Scientist: The target is restriction endonuclease subunit S from Weeksellaceae, possibly just one domain of it: DICKMKLKLSHNLFTQNFRINRQYISKWKEKTLGDISAILMGQSPDSSAYNIDEKGLPLIQGNADIIQRFSQPRQFTSQITKTCDIGDIILTVRAPVGYVAKSKHFACIGRGVCAIKSNEKSDSEFIYQFLLYFENKWSSFEQGSTFTSVNSSDIKTIKINVPTIEEQREIAQFLKIFDEKINIETELLLQYENQKKYLLQNLFV

The starting binder is: SDEARAEAISFALRGLGRLLKGADIHQARIVVKYFGRILDNGEDPAEVAEALAEEYTDPSGQENIAKLRAFAKEFAEAN

Folding the sequences together gives this model.
Amino acid sequence: DICKMKLKLSHNLFTQNFRINRQYISKWKEKTLGDISAILMGQSPDSSAYNIDEKGLPLIQGNADIIQRFSQPRQFTSQITKTCDIGDIILTVRAPVGYVAKSKHFACIGRGVCAIKSNEKSDSEFIYQFLLYFENKWSSFEQGSTFTSVNSSDIKTIKINVPTIEEQREIAQFLKIFDEKINIETELLLQYENQKKYLLQNLFV
Amino acid sequence: SDEARAEAISFALRGLGRLLKGADIHQARIVVKYFGRILDNGEDPAEVAEALAEEYTDPSGQENIAKLRAFAKEFAEAN
């Protein structure tokens, strides 16, 4: 299972059980997500500005506007609050907390998400891969019960060990290969399930 | 040794990454199965590389498998 193997490799790389290339000798440094990126919390436009007439910008409000790890806005907004750029990392901050995607849109971002941009000390794909790895760790990050939402400080203080930018890029590109194969596998499974659903519907006339 | 195994795993990761990049989904499942033998079962990367080469029939991947085999054999001879 390609997905299961990716999770195992990601865990071993981010916990430094092995290195992607033994020629890298520099120790990884402990930083926070806020040290290596800019985080912009979304702000929902007034609901009267929402439209399907393509007026203003696409709106990414939350998980419902994300499909298969990419933005897919359902609506537009004529009131522009906070925006993200094409290629920005999108992280859900409520309902659910911690789901990670990338934007394919220059878009307005609502209060259910934030946008994350790498700075000069980090590789954007490395941060994305770390946040994918981190998705199942939000419960152990919080010291209380289940997160219902997270604020800017919660996100900025996430600890992340980082290598040199060169090693970040090599790790990220390695893990990205798995994402490309997982996407193909997911598309094939969805096509199979749709064909099965069609056949079952036609058997029960 | 631990150092020798770490080097072999690092080499195998890069080699398998190159094989995956060129692989279709069926080939990718094969590559992942054999890499799991290294990580889950602790099998020798050189032996796994040979087994993969015997199962993986796509000519486009044979150059990368040959490189992985060559490294694994050189590594075993050095230890």

Colleague: All structures here are computed models, so every binding outcome is a prediction, not a measurement.

Scientist: What happens in a trial changing the binder's glutamate 7 to alanine and phenylalanine 35 to proline?

Colleague: The pair is expected to hurt relative to the starting design, our reference. Ala7 still touches target Arg22. In the binder's second helix, however, Phe35 lies against target Met5 and Leu9, whereas proline reaches only Met5, and binder Leu39 also loses Leu9. Proline probably both strains the helix and uncovers hydrophobic surface.

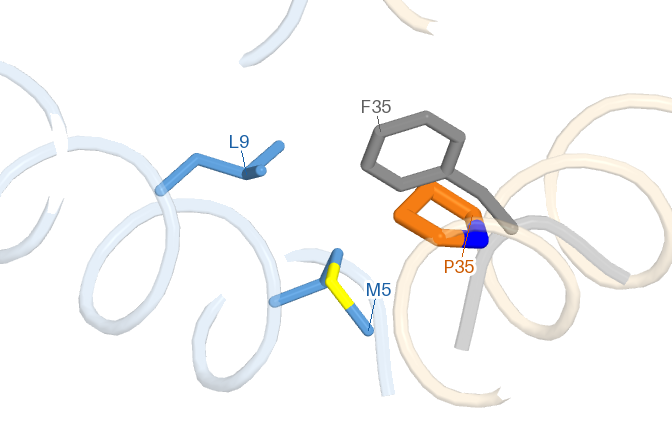
Phenylalanine 35 to proline beside target Met5 and Leu9, with the old side chain gray, the new one orange and target residues blue. Each close-up shows one of several predicted models, with close polar atoms joined by dashes; the text goes by what most predictions agree on, which may be fewer bonds.

Scientist: And alanine 6 to leucine with leucine 13 to asparagine, both in the first helix?

Colleague: These are expected to hurt badly. In the reference, Ala6 touches target Arg22 and Leu13 rests on target Phe18, but the variant has no reliable placement. Polar asparagine may suit that aromatic neighbor poorly, or Leu6 may be too bulky.

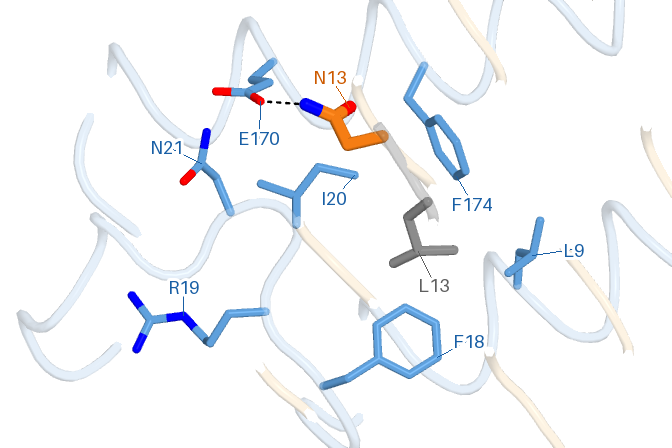
Leucine 13 to asparagine, with target residues including Leu9, Phe18 and Phe174.

Scientist: What about isoleucine 9 to arginine and leucine 13 to isoleucine?

Colleague: Expect them to hurt greatly. The binder shifts, and although Arg9 keeps isoleucine's contact with target Phe18, Ile13 finds no lasting partner. Binder Leu39 also leaves Phe18, and Ala6 leaves target Arg22. The hydrophobic cluster around Phe18 may be sensitive to charge, shape or both.

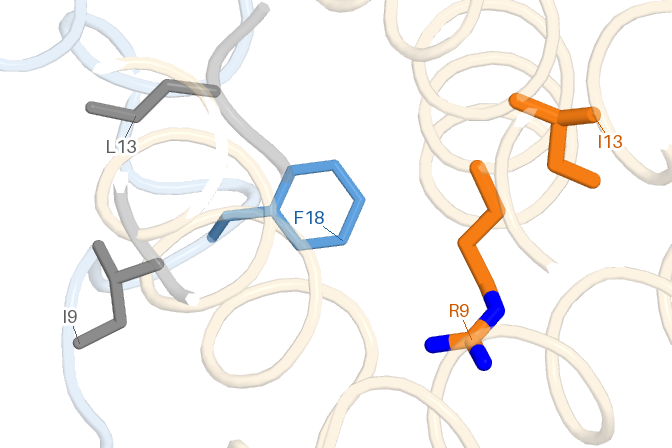
Isoleucine 9 to arginine and leucine 13 to isoleucine near target Phe18, with the old binder overlaid on the new pose.

Scientist: Suppose we change glutamate 7 to leucine and leucine 20 to glutamine.

Colleague: That is expected to hurt severely, leaving the binding arrangement uncertain. Glu7 ordinarily touches target Arg22. Leu20, late in the first helix, nestles against target Ile177 and Phe178 while its backbone hydrogen-bonds to target Lys181. A polar amide seems ill suited to that greasy patch.

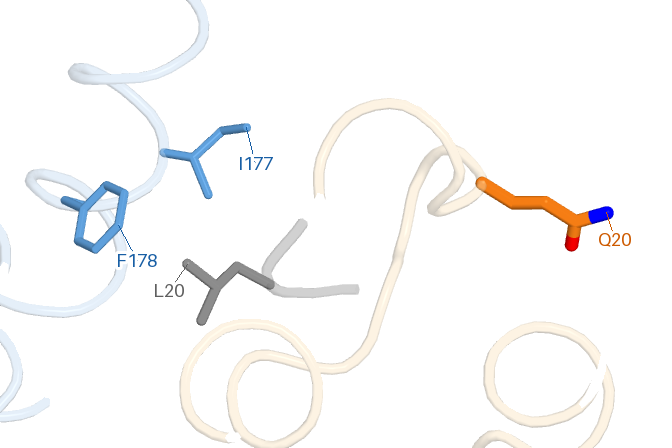
Leucine 20 to glutamine near target Ile177 and Phe178, overlaid on the earlier pose.

Scientist: How do alanine 6 to valine and leucine 20 to methionine fare?

Colleague: They are expected to make little difference, so the reference stays. Val6 touches target Phe18 instead of Arg22. Met20 gives up target Ile177 but keeps Phe178 and the backbone bond to Lys181, suggesting that a flexible hydrophobic chain can stand in for leucine.

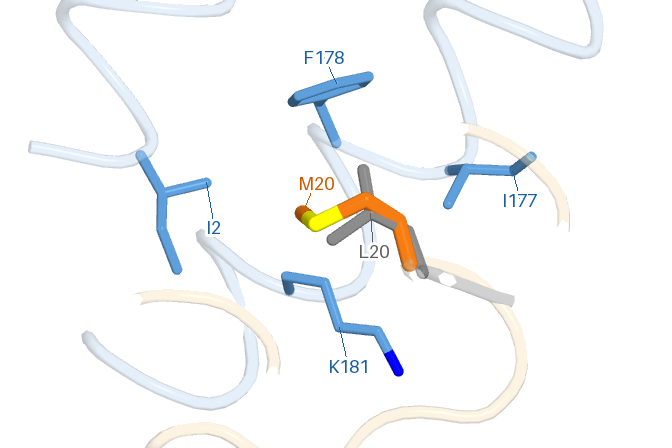
Leucine 20 to methionine among target Ile2, Ile177, Phe178 and Lys181.

Scientist: What of glutamate 3 to aspartate with alanine 12 to leucine?

Colleague: This pair is expected to help, and both substitutions enter the reference. Glu3, early in the first helix, only grazes target Arg22, whereas Asp3 forms a salt bridge with it, and binder Glu7 gains one too. Neither alanine nor leucine at 12 steadily touches the target, so contacts cannot explain any contribution from there.

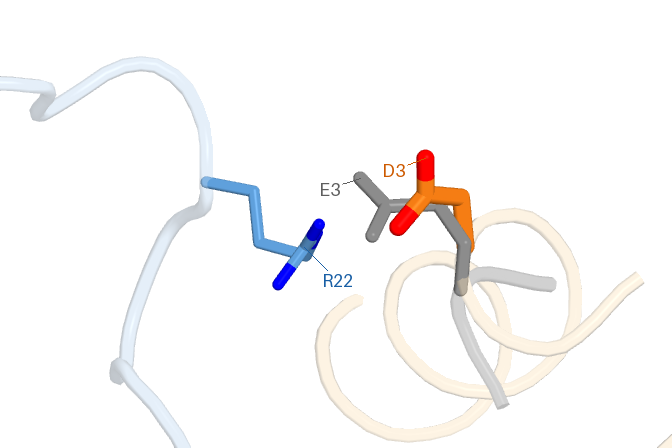
Glutamate 3 to aspartate beside target Arg22.

Scientist: From there, what about arginine 14 to serine and lysine 21 to asparagine?

Colleague: Together they are expected to hurt. Binder Arg14 hydrogen-bonds to the backbone of target Ile20 and leans on Ile20 and Asn21 in that loop, while serine only brushes Ile20. Binder Asp3, Ala6 and Glu7 also lose their salt bridges or packing with target Arg22. The binder's new Asn21 preserves lysine's contacts with target Ile177 and Lys181, so losing arginine's reach is the likelier cause.

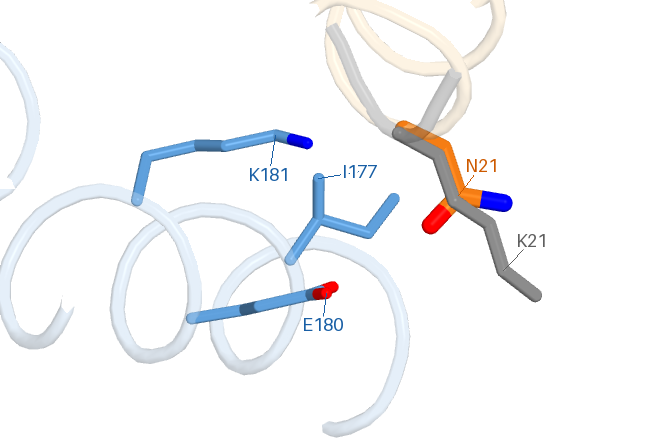
Lysine 21 to asparagine near target Ile177, Glu180 and Lys181.

Scientist: And leucine 13 to phenylalanine with leucine 39 to isoleucine?

Colleague: These are expected to help, and both carry forward into the reference. Phe13 keeps leucine's contact with target Phe18 and adds Leu9. In the second helix, Ile39 retains target Leu9 and trades Phe18 for Lys8. Both remain hydrophobic and may fit this surface better, though the trial cannot divide the credit.

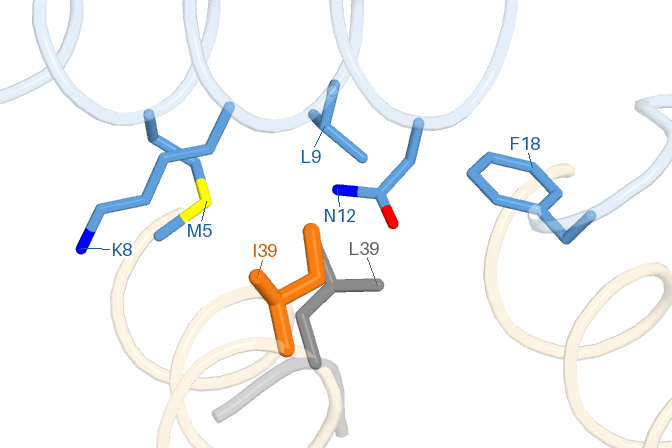
Leucine 39 to isoleucine near target Met5, Lys8, Leu9, Asn12 and Phe18.

Scientist: What happens with phenylalanine 13 to tyrosine and leucine 20 to proline?

Colleague: They are expected to hurt a great deal, and the binder has no dependable position. Tyrosine adds a hydroxyl where Phe13 meets nonpolar target Leu9 and Phe18. Proline could distort the helix where Leu20 meets target Ile177, Phe178 and Lys181. Either might be responsible.

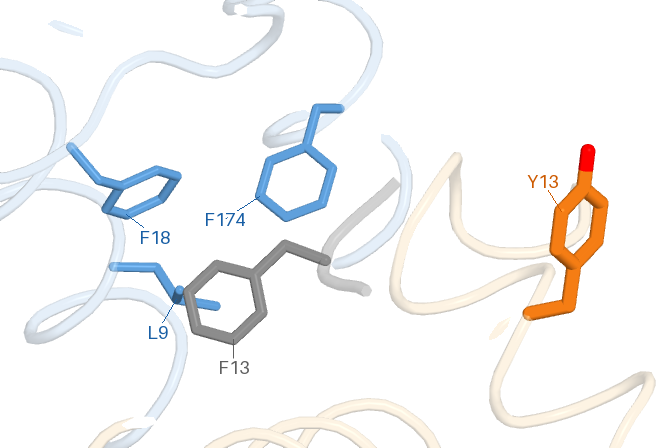
Phenylalanine 13 to tyrosine near target Leu9, Phe18 and Phe174, overlaid on the earlier pose.

Scientist: How about phenylalanine 13 to leucine with leucine 16 to methionine?

Colleague: No real change is expected, and the reference stands. Leu13 only skims target Leu9, Phe18 and Phe174, and position 16 makes no lasting target contact with either side chain. Binder Ile39 loses target Lys8, while binder Ser10 gains packing against target Arg22. The ring at 13 appears dispensable.

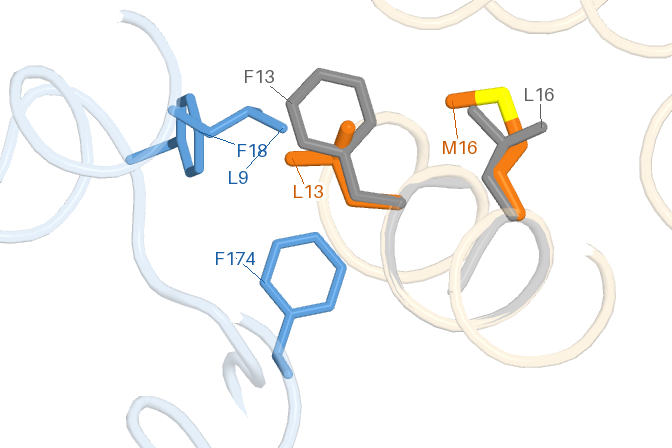
Phenylalanine 13 to leucine and leucine 16 to methionine, with target Leu9, Phe18 and Phe174.

Scientist: Take leucine 20 to glutamine with lysine 21 to tyrosine.

Colleague: Expect that to hurt heavily, with no trustworthy arrangement of the complex. Binder Lys21 normally lies along target Ile177 and bonds through its backbone to Lys181, and tyrosine might crowd that spot. Glutamine again puts a polar group where Leu20 covers target Ile177 and Phe178, making it the recurring suspect.

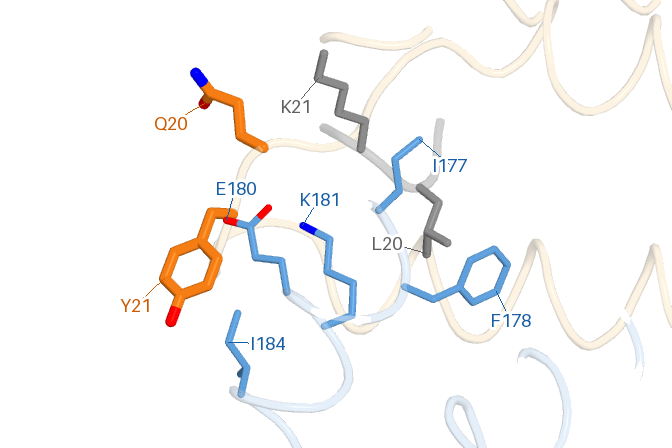
Leucine 20 to glutamine and lysine 21 to tyrosine near target Ile177, Phe178 and Lys181, overlaid on the earlier pose.

Scientist: What about aspartate 3 to glutamate with phenylalanine 13 to leucine?

Colleague: Binding is expected to stay much the same, so the reference is kept. Glu3 loses the salt bridge to target Arg22, Leu13 holds target Phe18 but not Leu9, and binder Ile39 loses target Lys8. Since undoing both costs so little, the earlier gains may owe more to binder Leu12 and Ile39, although neither is tested alone.

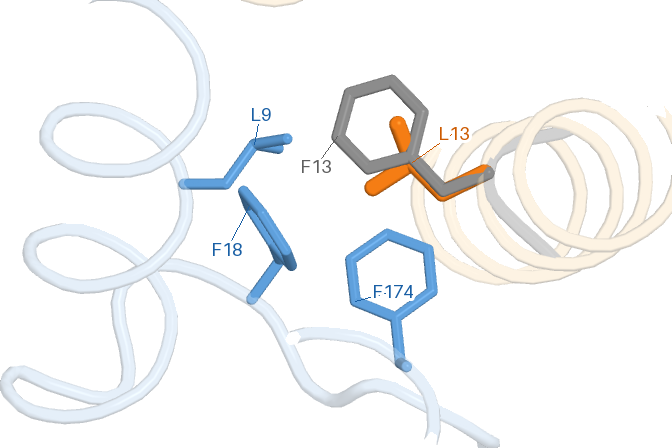
Phenylalanine 13 to leucine beside target Leu9, Phe18 and Phe174.

Scientist: And serine 10 to methionine with phenylalanine 13 to leucine?

Colleague: This combination is expected to hurt sharply. Binder Ser10 hydrogen-bonds to the backbone of target Arg19, and methionine replaces that bond with packing against target Phe18, Arg19 and Ile20. Leu13 merely grazes target Phe174, and binder Asp3 and Ala6 lose target Arg22. Leu13 is tolerated in other pairings, so Met10 probably causes the trouble, perhaps by wedging the helix off the loop.

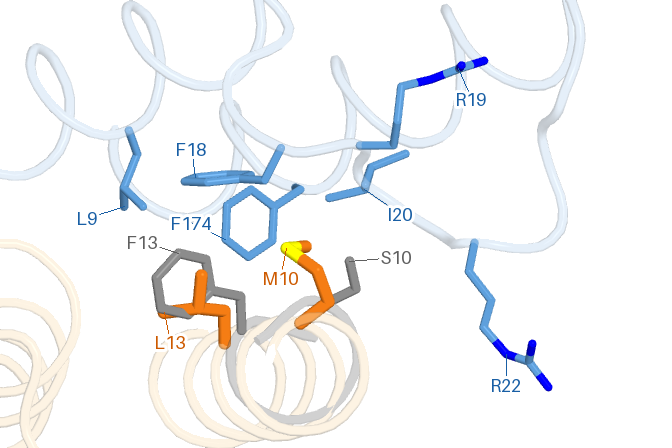
Serine 10 to methionine and phenylalanine 13 to leucine, with target residues including Phe18, Arg19, Ile20 and Arg22.

Scientist: What do leucine 20 to phenylalanine and valine 32 to phenylalanine do?

Colleague: They are expected to hurt badly, and the binder's placement becomes uncertain. Val32, in the second helix, fits against target Ile2 and Met5, while Leu20 sits against target Phe178 and its neighbors. Both replacements are hydrophobic, so excess bulk at one or both sites is the plausible problem.

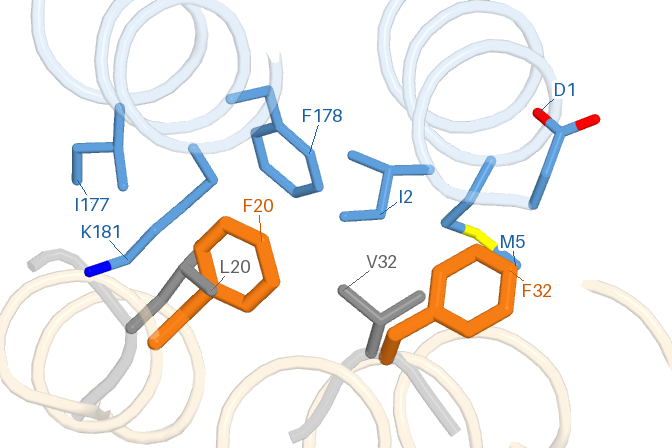
Leucine 20 and valine 32, each to phenylalanine, near target Ile2, Met5, Ile177 and Phe178.

Scientist: Consider serine 10 to valine with phenylalanine 35 to tryptophan.

Colleague: Those are expected to hurt greatly, with no convincing fit to the target. Valine lacks a hydroxyl to bond with the backbone of target Arg19. Phe35 in the reference is surrounded by target Met5, Leu9, Phe174 and Phe178, a pocket that tryptophan may overfill.

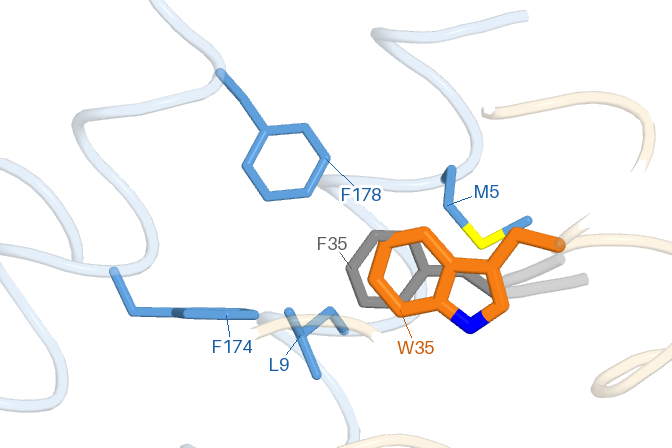
Phenylalanine 35 to tryptophan among target Met5, Leu9, Phe174 and Phe178.

Scientist: How does leucine 20 to glutamine fare with phenylalanine 35 to tyrosine?

Colleague: It is expected to hurt severely, again without a reliable complex. Both original residues touch target Phe178, and both substitutions bring polar groups to that hydrophobic surface. Gln20 accompanies large losses with other partners too, so this says little about tyrosine itself.

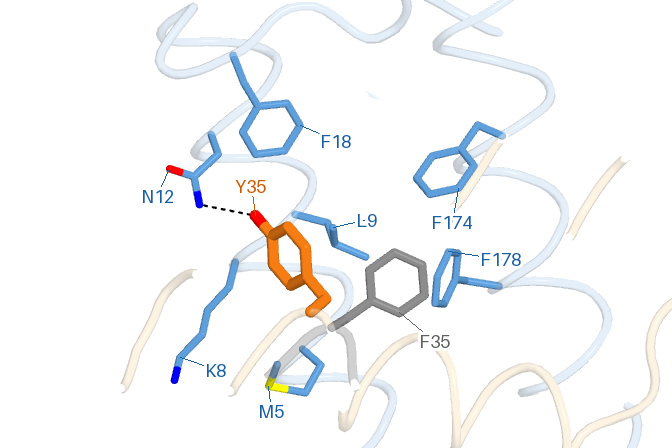
Phenylalanine 35 to tyrosine, with target residues including Met5, Leu9, Phe174 and Phe178.

Scientist: What about arginine 14 to methionine and aspartate 40 to arginine?

Colleague: Expect these to hurt a lot. Met14 loses arginine's bond to the backbone of target Ile20 and only brushes target Ile20, Asn21 and Glu170. Asp40, in the second helix, forms a salt bridge with target Lys8, whereas Arg40 has no steady contact, plausibly because like charges repel. Binder Asp3 also loses its bridge to target Arg22.

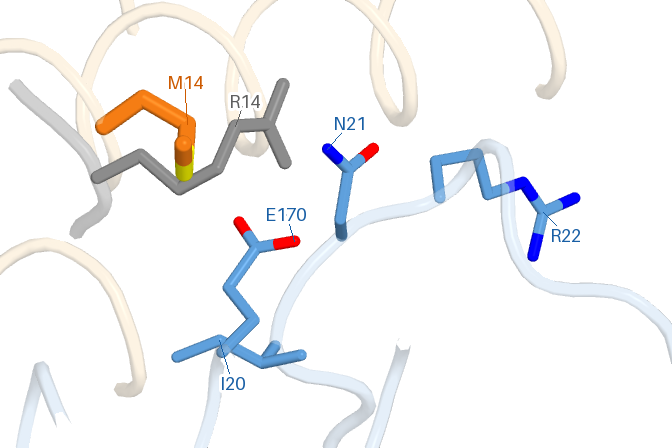
Arginine 14 to methionine near target Ile20, Asn21, Arg22 and Glu170.

Scientist: And leucine 20 to glutamate with valine 32 to glutamine?

Colleague: The pair is expected to hurt heavily, leaving no credible placement. Leu20 covers target Ile177 and Phe178, and Val32 covers target Ile2 and Met5. Burying a charge and an amide there would probably cost them their contact with water for little return.

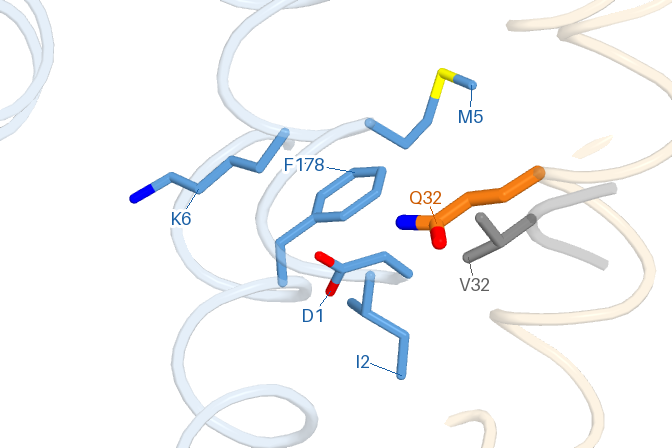
Valine 32 to glutamine near target Ile2, Met5 and Phe178, overlaid on the earlier pose.

Scientist: Which design comes out best overall?

Colleague: The reference combining glutamate 3 to aspartate, alanine 12 to leucine, leucine 13 to phenylalanine and leucine 39 to isoleucine. It has a confidently modeled interface and is predicted to bind far better than the start.

Its sequence is: SDDARAEAISFLFRGLGRLLKGADIHQARIVVKYFGRIIDNGEDPAEVAEALAEEYTDPSGQENIAKLRAFAKEFAEAN

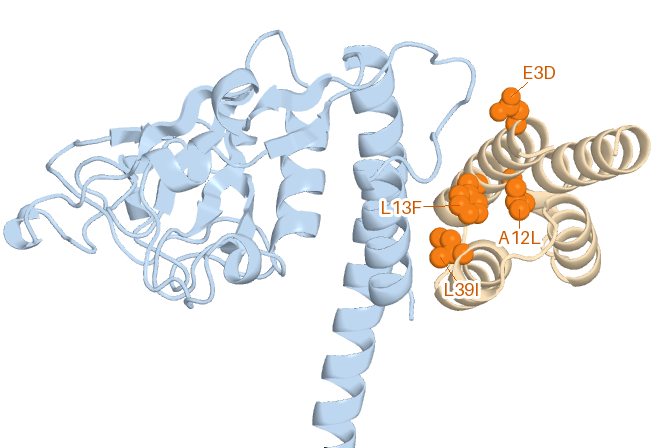
The final complex, with the target pale blue, the binder pale orange and side chains that differ from the start as orange spheres.

Scientist: So what does this target want from a binder?

Colleague: The predictions favor a closely fitted hydrophobic center. That means leucine or methionine at binder position 20 against target Phe178, Val32 against target Ile2 and Met5, and Phe35 among target Met5, Leu9, Phe174 and Phe178. Position 13 takes leucine or phenylalanine near target Phe18, and Ile39 suits target Lys8 and Leu9. Leu12 is worth keeping despite having no steady target contact.

Around that center, they favor binder Ser10 and Arg14 bonding to the target loop's backbone, Asp40 facing target Lys8, and acidic residues near target Arg22, though Asp3's salt bridge appears optional. The binder's Ile25 on target Ile184 and Leu188, and its Arg29 paired with target Glu185, also contribute contacts but are untested.

With the caution that every substitution comes in a pair, the predictions argue against polar side chains at binder positions 20 and 32, larger rings at 20, 32 or 35, proline in the contacting helices, a positive charge at 40, and giving up the hydrogen bonds at 10 and 14.